Student: The target is the ubiquitin-like domain of RanBP-type and C3HC4-type zinc finger-containing protein 1 from Danio rerio, and the binder is a nanobody. Both chains are numbered straight along the sequence shown.

Target sequence: LAVVVEDASSSCCVSVKVFPHSTIGALKQQVFSDYGFHPRVQRWVIGQSLCSDHRSLASYGVQRDGDTAFLYLISAR

Starting nanobody sequence: DVQLQASGGGSVQAGGSLRLSCVASQNISNILVLGWYRQVPGSQRERVALILGGETDLAGSVEGRFTISRDNAKNSIYLQMNNLKPEDSAVYYCRALGSREYWGQGTQVTVSS

This is the structural model for those sequences.
Amino acid sequence: LAVVVEDASSSCCVSVKVFPHSTIGALKQQVFSDYGFHPRVQRWVIGQSLCSDHRSLASYGVQRDGDTAFLYLISAR
Amino acid sequence: DVQLQASGGGSVQAGGSLRLSCVASQNISNILVLGWYRQVPGSQRERVALILGGETDLAGSVEGRFTISRDNAKNSIYLQMNNLKPEDSAVYYCRALGSREYWGQGTQVTVSS
């Protein structure tokens, strides 16, 4: 999964290994473990959908390779 | 294709206010991600304000001073900038991310002390 990550000062593209049956919540935890971004500041956009934590990556059309997702890092509460 | 036209920039003294406007050539009601970004020559473009679905987010440096909004009836995005500081001087760009990424041409904001 190619992920375009944007915070307030930069953007970059990273590859994240994912399983299509995993939830968005699980993906947020994986990214927190790997990159240190707390799930509460993560906002995932796949296609034209703002993703819900309880839904799977497959429900947003994510397969194994070639898909792109956007990760917006917002301000903490 | 969506075209974005930014306006409202200008010169103002510190403590002043400006309202930036960005008019889209097509309906923007279905666009999930809208934002304002700024760039000072020699630096990376900085995200200033974001509308993401029904949620808004402001950069820490402008929180409490700037407000982002949109008016779907006018196909417009606004940035209200209050209590401006010299550090806010930059070219401001609006952005819409629909099926493709669209950028405005930029509008210069200059804040003198």
């Amino acid at each position: 999964l190619a992920v375009v990550v944007e915070d307030a000062s930069s953007s970059c593209c990273v590859s994240v290994k994912v399983f299509p049956h995993s939830t968005i919540g699980a993906l947020k935890q994986q990214v927190f473990s790997d990159y240190g971004f707390h799930p509460r500041v993560q906002r995932w956009v796949i296609g034209q959908s703002l993703c819900s934590d309880h839904r799977s990556l497959a429900s947003y059309g994510v397969q194994r390779d070639g898909d792109t997702a956007f990760l917006y890092l917002i301000s903490a509460r | 294709d969506v075209q974005l036209q930014a306006s409202g920039g200008g010169s103002v003294q510190a403590g002043g206010s400006l309202r930036l406007s960005c008019v889209a050539s097509q309906n923007i009601s279905n666009i999930l991600v809208l934002g304002w970004y700024r760039q000072v020559p020699g630096s990376q473009r900085e995200r200033v304000a974001l509308i993401l679905g029904g949620e808004t987010d402001l950069a820490g440096s402008v929180e409490g001073r700037f407000t982002i909004s949109r008016d779907n009836a006018k196909n417009s995005i606004y940035l209200q900038m209050n209590n401006l500081k010299p550090e806010d001087s930059a070219v401001y760009y609006c952005r819409a991310l629909g099926s493709r990424e669209y950028w405005g041409q930029g509008t210069q904001v200059t804040v003198s002390s």

Tutor: Every structure here, and every gain, loss or tie in binding, is a computational estimate and not a measurement.

Student: The first mutant carries L58I, in CDR2 of the nanobody. Tighter or looser predicted binding after L58I?

Tutor: Neither, really; the prediction is a tie, so the template stays as it was. In the template, L58 reaches the target through its own backbone, which hydrogen-bonds to target S75. I58 keeps that bond. Leucine and isoleucine are both greasy and equal in size, and the contact doesn't depend on the side chain, which probably explains why so little changes.

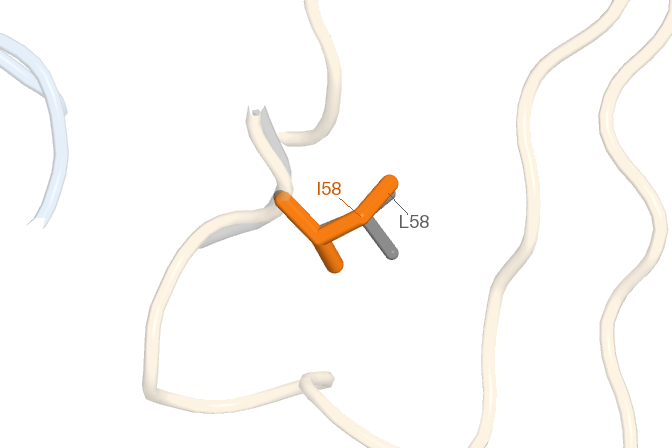
Close-up of L58I, with the old side chain in gray and the new one in orange; no target residue is close enough to be drawn. In every panel, a dashed line is a polar contact in that particular model; the text follows the consensus of the predictions, so the two can differ.

Student: Next is L52V, also in CDR2. When comparing with the template, has the L52V mutant improved predicted binding to the target?

Tutor: No, predicted binding is on a par, and the template is unchanged. L52 rests against target R43, L50 and Y72, while the shorter V52 keeps only R43. Elsewhere, the nanobody's L97 picks up a contact with target Y72. That may offset part of what valine gives up, since both are greasy contacts with the same ring.

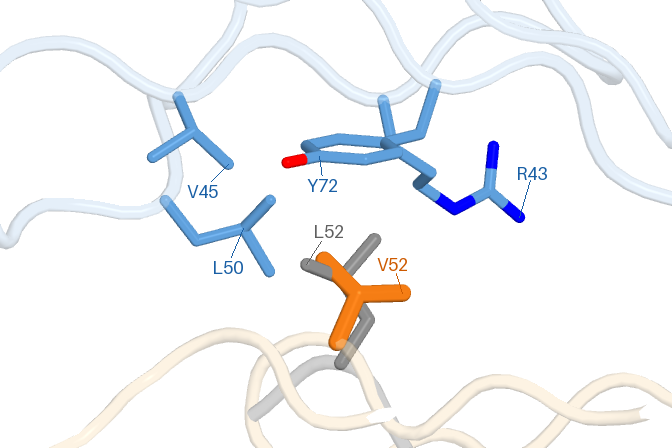
Close-up of L52V, with target residues R43, V45, L50 and Y72 drawn.

Student: The next mutant combines L32P and V33I in CDR1 with G54D in CDR2. What is the predicted verdict on L32P, V33I and G54D together?

Tutor: Beneficial, by prediction. All three mutations are carried forward, so the template now has P32, I33 and D54. L32 had packed against target V45, S49 and L50; P32 sits against V45, Q48 and L50. V33 touched only target Y72, and the larger I33 reaches V45 as well. Position 54 has no steady target contact before or after. Around them, the R47 side chain gains a hydrogen bond to the backbone of target D7, and L52 trades target L50 and Y72 for I74. The extra greasy contact from I33 is a plausible contributor, but the three mutations came together and none can take the credit.

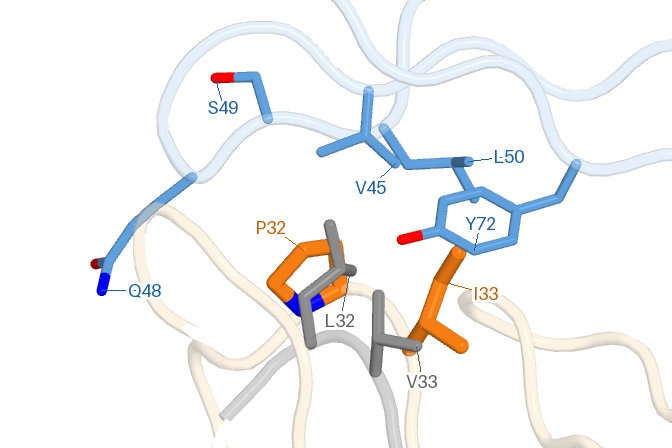
Close-up of L32P and V33I, with target residues V45, Q48, S49, L50 and Y72 drawn.

Student: Now I33R, in CDR1. Rank I33R against the template: which is predicted to bind the target more strongly?

Tutor: The template is predicted to bind more strongly, so I33 stays. R33 does hold on to target V45 and Y72, and even adds a hydrogen bond to Y72. Its neighbours fare less well: P32 loses V45 and L50, and R47 loses a hydrogen bond to the backbone of target E6. A likely reading is that a long, charged side chain suits this largely greasy patch poorly, and one new hydrogen bond doesn't make up for it.

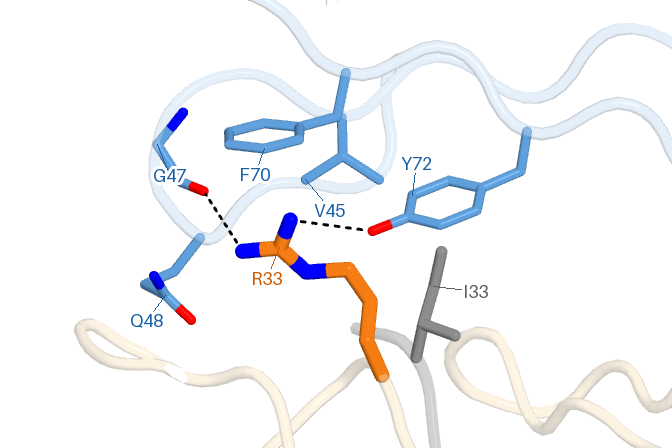
Close-up of I33R, with target residues V45, G47, Q48, F70 and Y72 drawn.

Student: The next mutant has N30D and P32F in CDR1, plus E55D in CDR2. True or false: relative to the template, N30D, P32F and E55D together would favor predicted binding.

Tutor: False; the mutant is predicted to bind far more weakly, and the template stands. Position 30 lies only near target Q48 either way. F32 gives up the packing P32 had on V45 and L50 and is left merely close to Q48. At position 55, the salt bridge between E55 and target R43 disappears. Aspartate has the same charge but is shorter, so it may simply fall short of R43. R47 also loses its hydrogen bonds to the backbones of E6 and D7. The shares of the three mutations can't be separated.

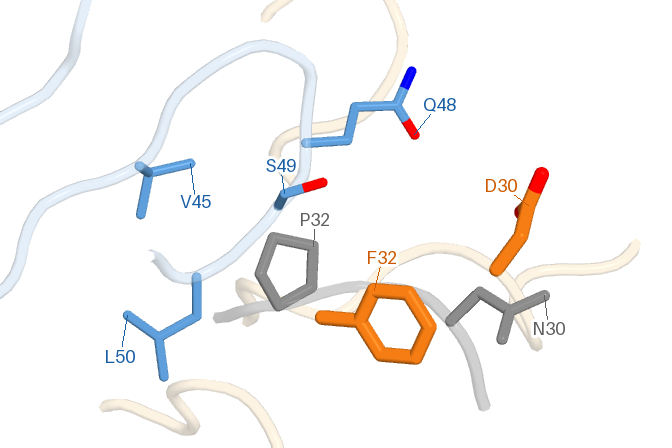
Close-up of P32F and N30D, with target residues V45, Q48, S49 and L50 drawn.

Student: Next, R100G, in CDR3. Tighter or looser predicted binding after R100G?

Tutor: Neither, really; the two are predicted to be equivalent, and R100 remains in the template. Neither R100 nor G100 has a steady contact with the target, which fits the small effect. There are minor shifts elsewhere: P32 loses target L50, while the nanobody's E63 forms a salt bridge with target R77.

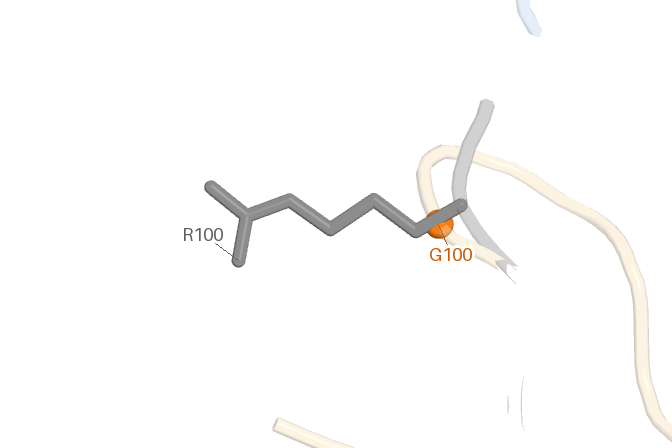
Close-up of R100G, with no target residue close enough to be drawn.

Student: The next mutant pairs P32H in CDR1 with E55W in CDR2. Compared with the template, has the P32H and E55W mutant improved predicted binding?

Tutor: No, predicted binding has declined sharply, and the template is kept. The model doesn't settle on a trustworthy arrangement for this mutant, so its new contacts can't be read. What is at stake is clear from the template: P32 packs against target V45, Q48 and L50, and E55 holds R43 in a salt bridge. Tryptophan carries no charge to pair with R43, which probably hurts, but this mutant alone can't divide the loss between the two mutations.

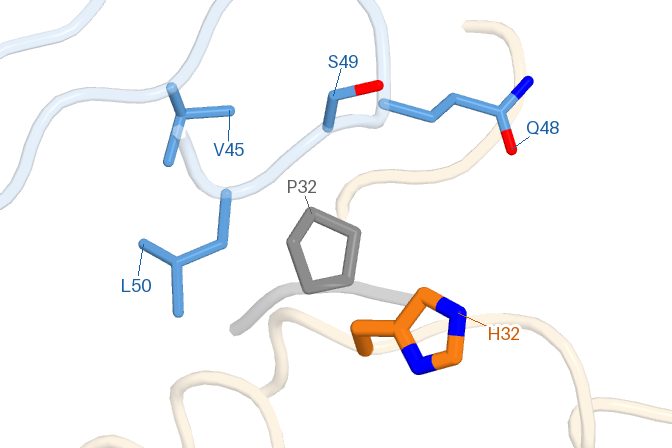
Close-up of P32H, with target residues V45, Q48, S49 and L50 drawn.

Student: Now P32L with I33N, side by side in CDR1. What is the predicted verdict on P32L and I33N?

Tutor: Neutral, by prediction, so P32 and I33 stay. L32 keeps target V45 and Q48 but loses L50. N33 no longer packs on V45 and Y72, and only comes near E6 and Y72. Y37 and R47 also lose hydrogen bonds to E6, and R47 loses the one to the D7 backbone. In return, L52 gains target L50 and Y72. The contacts don't fully explain why the balance comes out even.

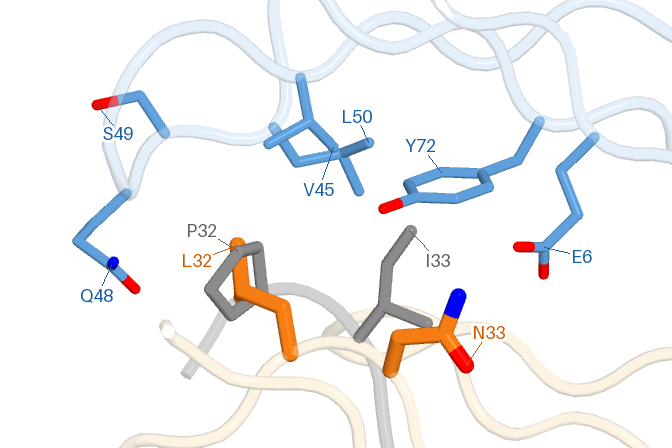
Close-up of P32L and I33N, with target residues E6, V45, Q48, S49, L50 and Y72 drawn.

Student: The next mutant carries L52S in CDR2 with L97S and S99R in CDR3. Rank it against the template: which is predicted to bind more strongly?

Tutor: The template, by a large predicted margin, and it carries on unchanged. The mutant's pose isn't reliable enough to describe new contacts. In the template, L52 packs on target R43 and I74, L97 packs on Y72, and S99 sits near G47 and Q48. Replacing two greasy leucines with small, polar serines probably strips away useful packing, though S99R may matter too.

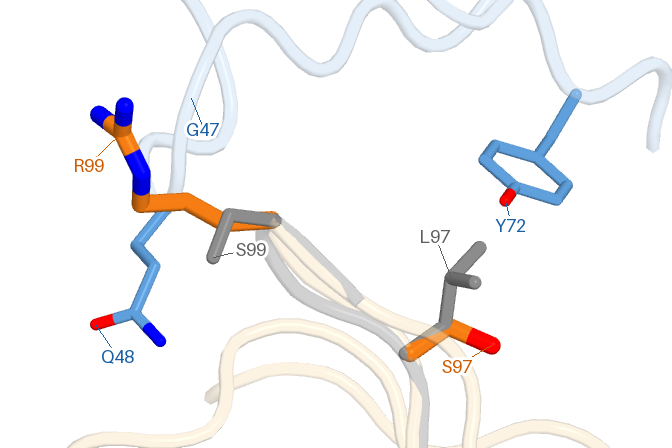
Close-up of S99R and L97S, with the mutant laid onto the earlier design's pose and target residues G47, Q48 and Y72 drawn.

Student: Next come G53W, E55Q and D57T, all in CDR2. True or false: relative to the template, they would favor predicted binding together.

Tutor: False; they would strongly disfavor it, according to the prediction, and the template is retained. Again there is no dependable pose to read. Before the change, G53 lies near target L50, E55 forms its salt bridge with R43, and D57 packs on I74 and S75 while its side chain hydrogen-bonds to S75. E55Q and D57T both remove a negative charge, and at position 55 that charge had a partner in R43. This is a reasonable suspect, not an isolated cause.

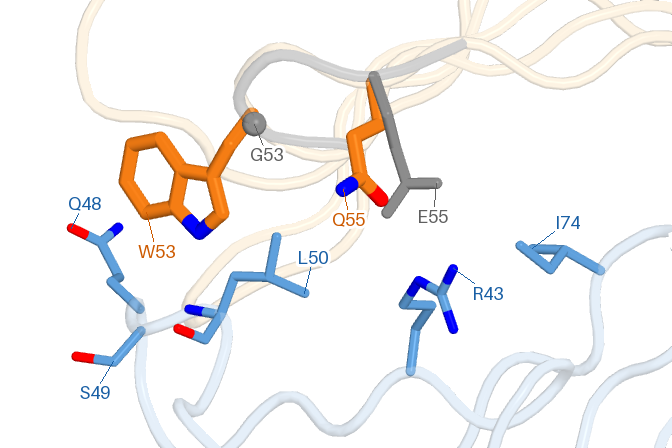
Close-up of G53W and E55Q, with the mutant laid onto the earlier design's pose and target residues R43, Q48, S49, L50 and I74 drawn.

Student: The next mutant joins I33N in CDR1 to L58Y in CDR2. Tighter or looser predicted binding after I33N and L58Y?

Tutor: Looser, and by a wide predicted margin, so the template keeps I33 and L58. N33 packs on target Y72 and hydrogen-bonds to it, but loses V45. Y58 loses the backbone hydrogen bond to S75 and is left only near that residue. P32 also lets go of V45 and L50. I33N was tolerated alongside P32L, so the bulkier tyrosine at 58 may be the greater problem, but neither mutation is tested alone.

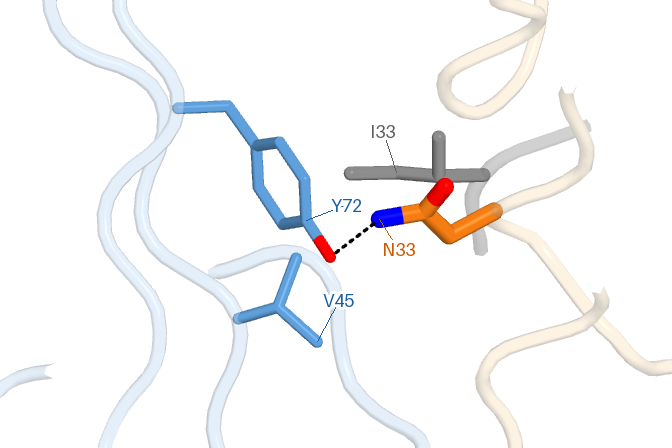
Close-up of I33N, with target residues V45 and Y72 drawn.

Student: Now L97F with S99D, both in CDR3. Compared with the template, has the L97F and S99D mutant improved predicted binding?

Tutor: Yes, predicted binding has improved, and both mutations are carried forward. L97 touched only target Y72; F97 packs on both F70 and Y72. S99 was merely near G47 and Q48, whereas D99 packs on Q48. R95 gains a hydrogen bond to Y72, while R47 loses one to the D7 backbone. A larger aromatic side chain facing two aromatic target residues is a sensible explanation, but S99D arrived with it and may share the credit.

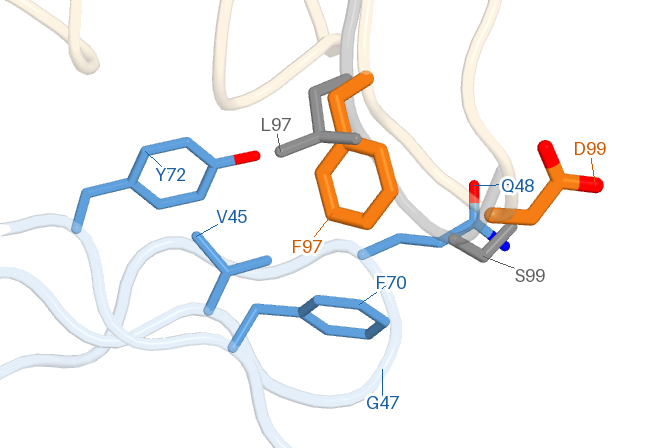
Close-up of L97F and S99D, with target residues V45, G47, Q48, F70 and Y72 drawn.

Student: Next is E55W on its own, in CDR2. What is the predicted verdict on E55W?

Tutor: Detrimental, with a large predicted loss, so E55 stays. The salt bridge to target R43 is gone, and W55 is only close to that residue. L52 also swaps target I74 for Y72. The likely reason is the lost charge pairing, as tryptophan is neutral. It also shows that E55W needs no partner to do serious predicted damage, which sheds light on the earlier mutant with P32H.

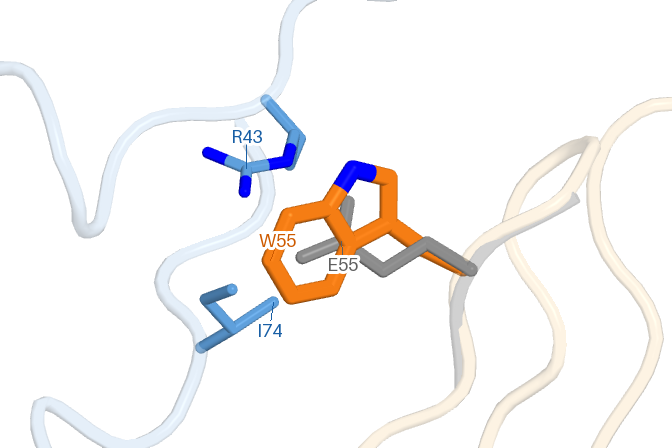
Close-up of E55W, with target residues R43 and I74 drawn.

Student: The next mutant has D57T in CDR2 and F97G in CDR3. Rank it against the template: which is predicted to bind more strongly?

Tutor: The template is predicted to be the stronger binder, and it stays in place. T57 keeps target I74 but loses the packing and side-chain hydrogen bonds D57 made with S75. G97 has no side chain to pack with, and the contacts with F70 and Y72 vanish. D99 gains contacts with G47 and R47 regains the D7 backbone, evidently not enough to compensate. Both mutations remove contacts, so the loss can't be assigned to one.

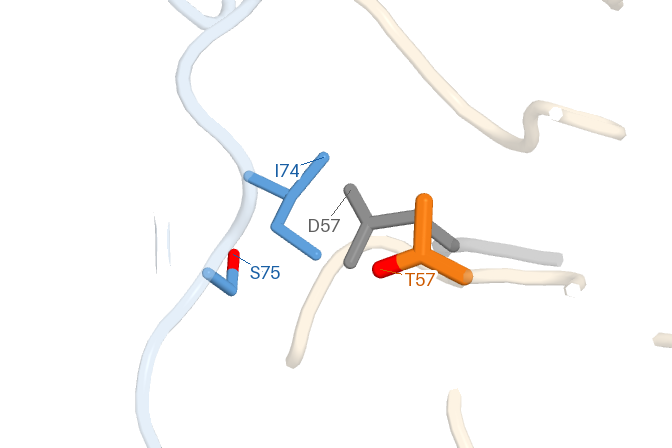
Close-up of D57T, with target residues I74 and S75 drawn.

Student: Now F97K, in CDR3. True or false: relative to the template, F97K would favor predicted binding.

Tutor: True, according to the prediction, and K97 enters the template. K97 still packs on target F70 but gives up Y72, and R95 loses its hydrogen bond to Y72. Meanwhile D99 adds packing on G47 and a backbone hydrogen bond to Q48. Lysine's long carbon chain can still lie against an aromatic residue, which may be why the swap is tolerated. Why it does better than phenylalanine isn't obvious from the contacts, though the gains at D99 may help.

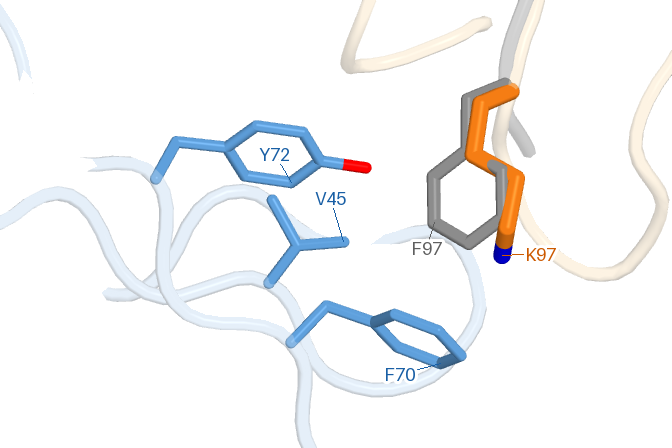
Close-up of F97K, with target residues V45, F70 and Y72 drawn.

Student: Next, G53D in CDR2 with R95K and G98E in CDR3. Tighter or looser predicted binding after G53D, R95K and G98E?

Tutor: Looser, by prediction, so none of the three is kept. The direct contacts look respectable: D53 packs on target L50, K95 keeps the salt bridge to E6 and adds a hydrogen bond to Y72, and E98 stays near G47 and Q48 as G98 did. The losses lie nearby, where D99 gives up G47 and its backbone bond to Q48, and P32 gives up V45. The nanobody's E101 also ends up close to E6, and two like charges repel. That may contribute, but the mutations aren't separated.

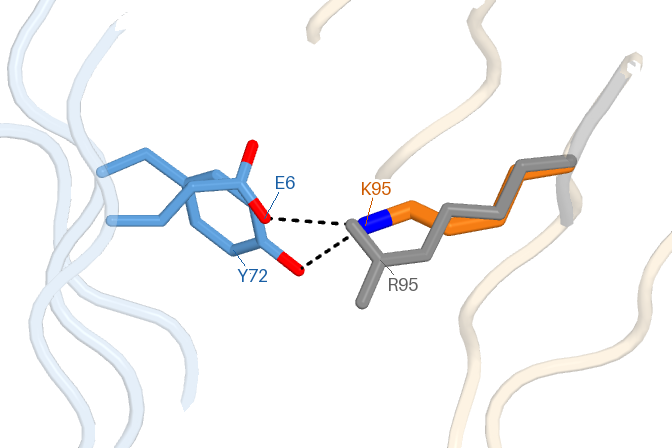
Close-up of R95K, with target residues E6 and Y72 drawn.

Student: And R95E, in CDR3. Compared with the template, has the R95E mutant improved predicted binding?

Tutor: No, predicted binding has declined, and R95 stays. R95 forms a salt bridge with target E6; E95 is only near Y72. The damage spreads, as Y37 loses its contacts with E6 and R47 loses its own salt bridge there. Putting a negative charge where a positive one faced a glutamate most likely causes repulsion.

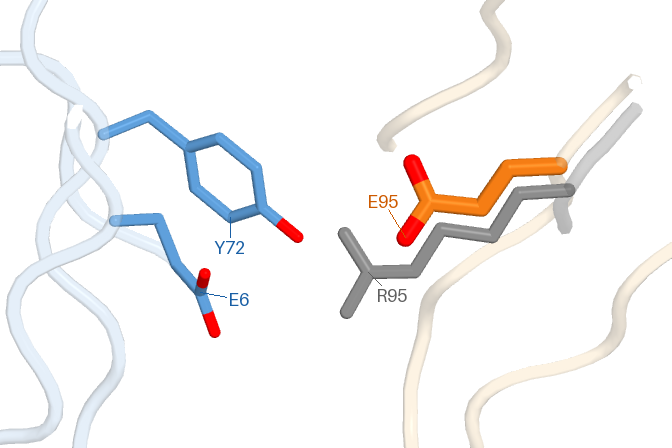
Close-up of R95E, with target residues E6 and Y72 drawn.

Student: Which design is the overall best, then?

Tutor: The template that came out of F97K. It differs from the start by L32P, V33I, G54D, L97K and S99D, and is predicted to bind far more strongly than the starting nanobody.

Final nanobody sequence: DVQLQASGGGSVQAGGSLRLSCVASQNISNIPILGWYRQVPGSQRERVALILGDETDLAGSVEGRFTISRDNAKNSIYLQMNNLKPEDSAVYYCRAKGDREYWGQGTQVTVSS

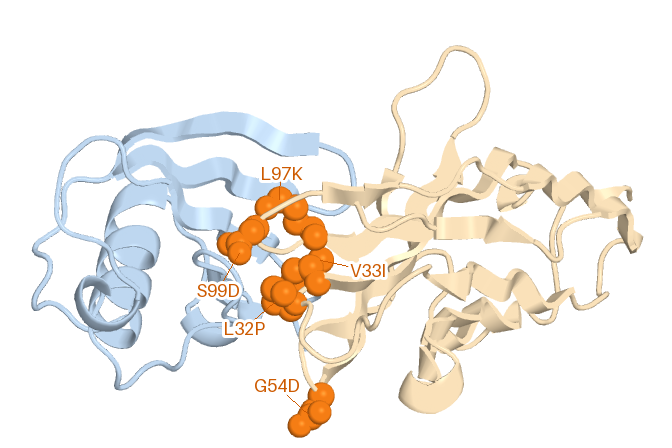
The whole final complex, with the target in pale blue, the binder in pale orange and the side chains that differ from the start as orange spheres.

Student: What does this target want from a binder?

Tutor: The predictions favor matching charges at the edges and compact, greasy contacts between them. Target E6 calls for positive charge: R95 and R47 supply it, and reversing the charge at 95 is harmful. Target R43 calls for a negative partner, and E55 fits best; tryptophan there is harmful alone, while aspartate and glutamine appear only in losing combinations. D57 looks worth keeping for S75, since both mutants with threonine there lose, though never with that mutation alone.

For the greasy patch around V45, L50 and Y72, P32 and I33 serve well. Arginine at 33 is unfavorable, whereas asparagine gives mixed results depending on its partner. At 52, valine is as good as leucine, while serine appears only in a losing combination. At 58, isoleucine is harmless and tyrosine is suspect.

Near F70, position 97 favors a long side chain that can pack: lysine is predicted to beat phenylalanine, and the mutants with serine or glycine there lose, each alongside other changes. D99 suits the G47 and Q48 edge, though it arrived together with L97F. The things to avoid are lost or reversed charges opposite E6 and R43, and side chains that leave the greasy patch uncovered.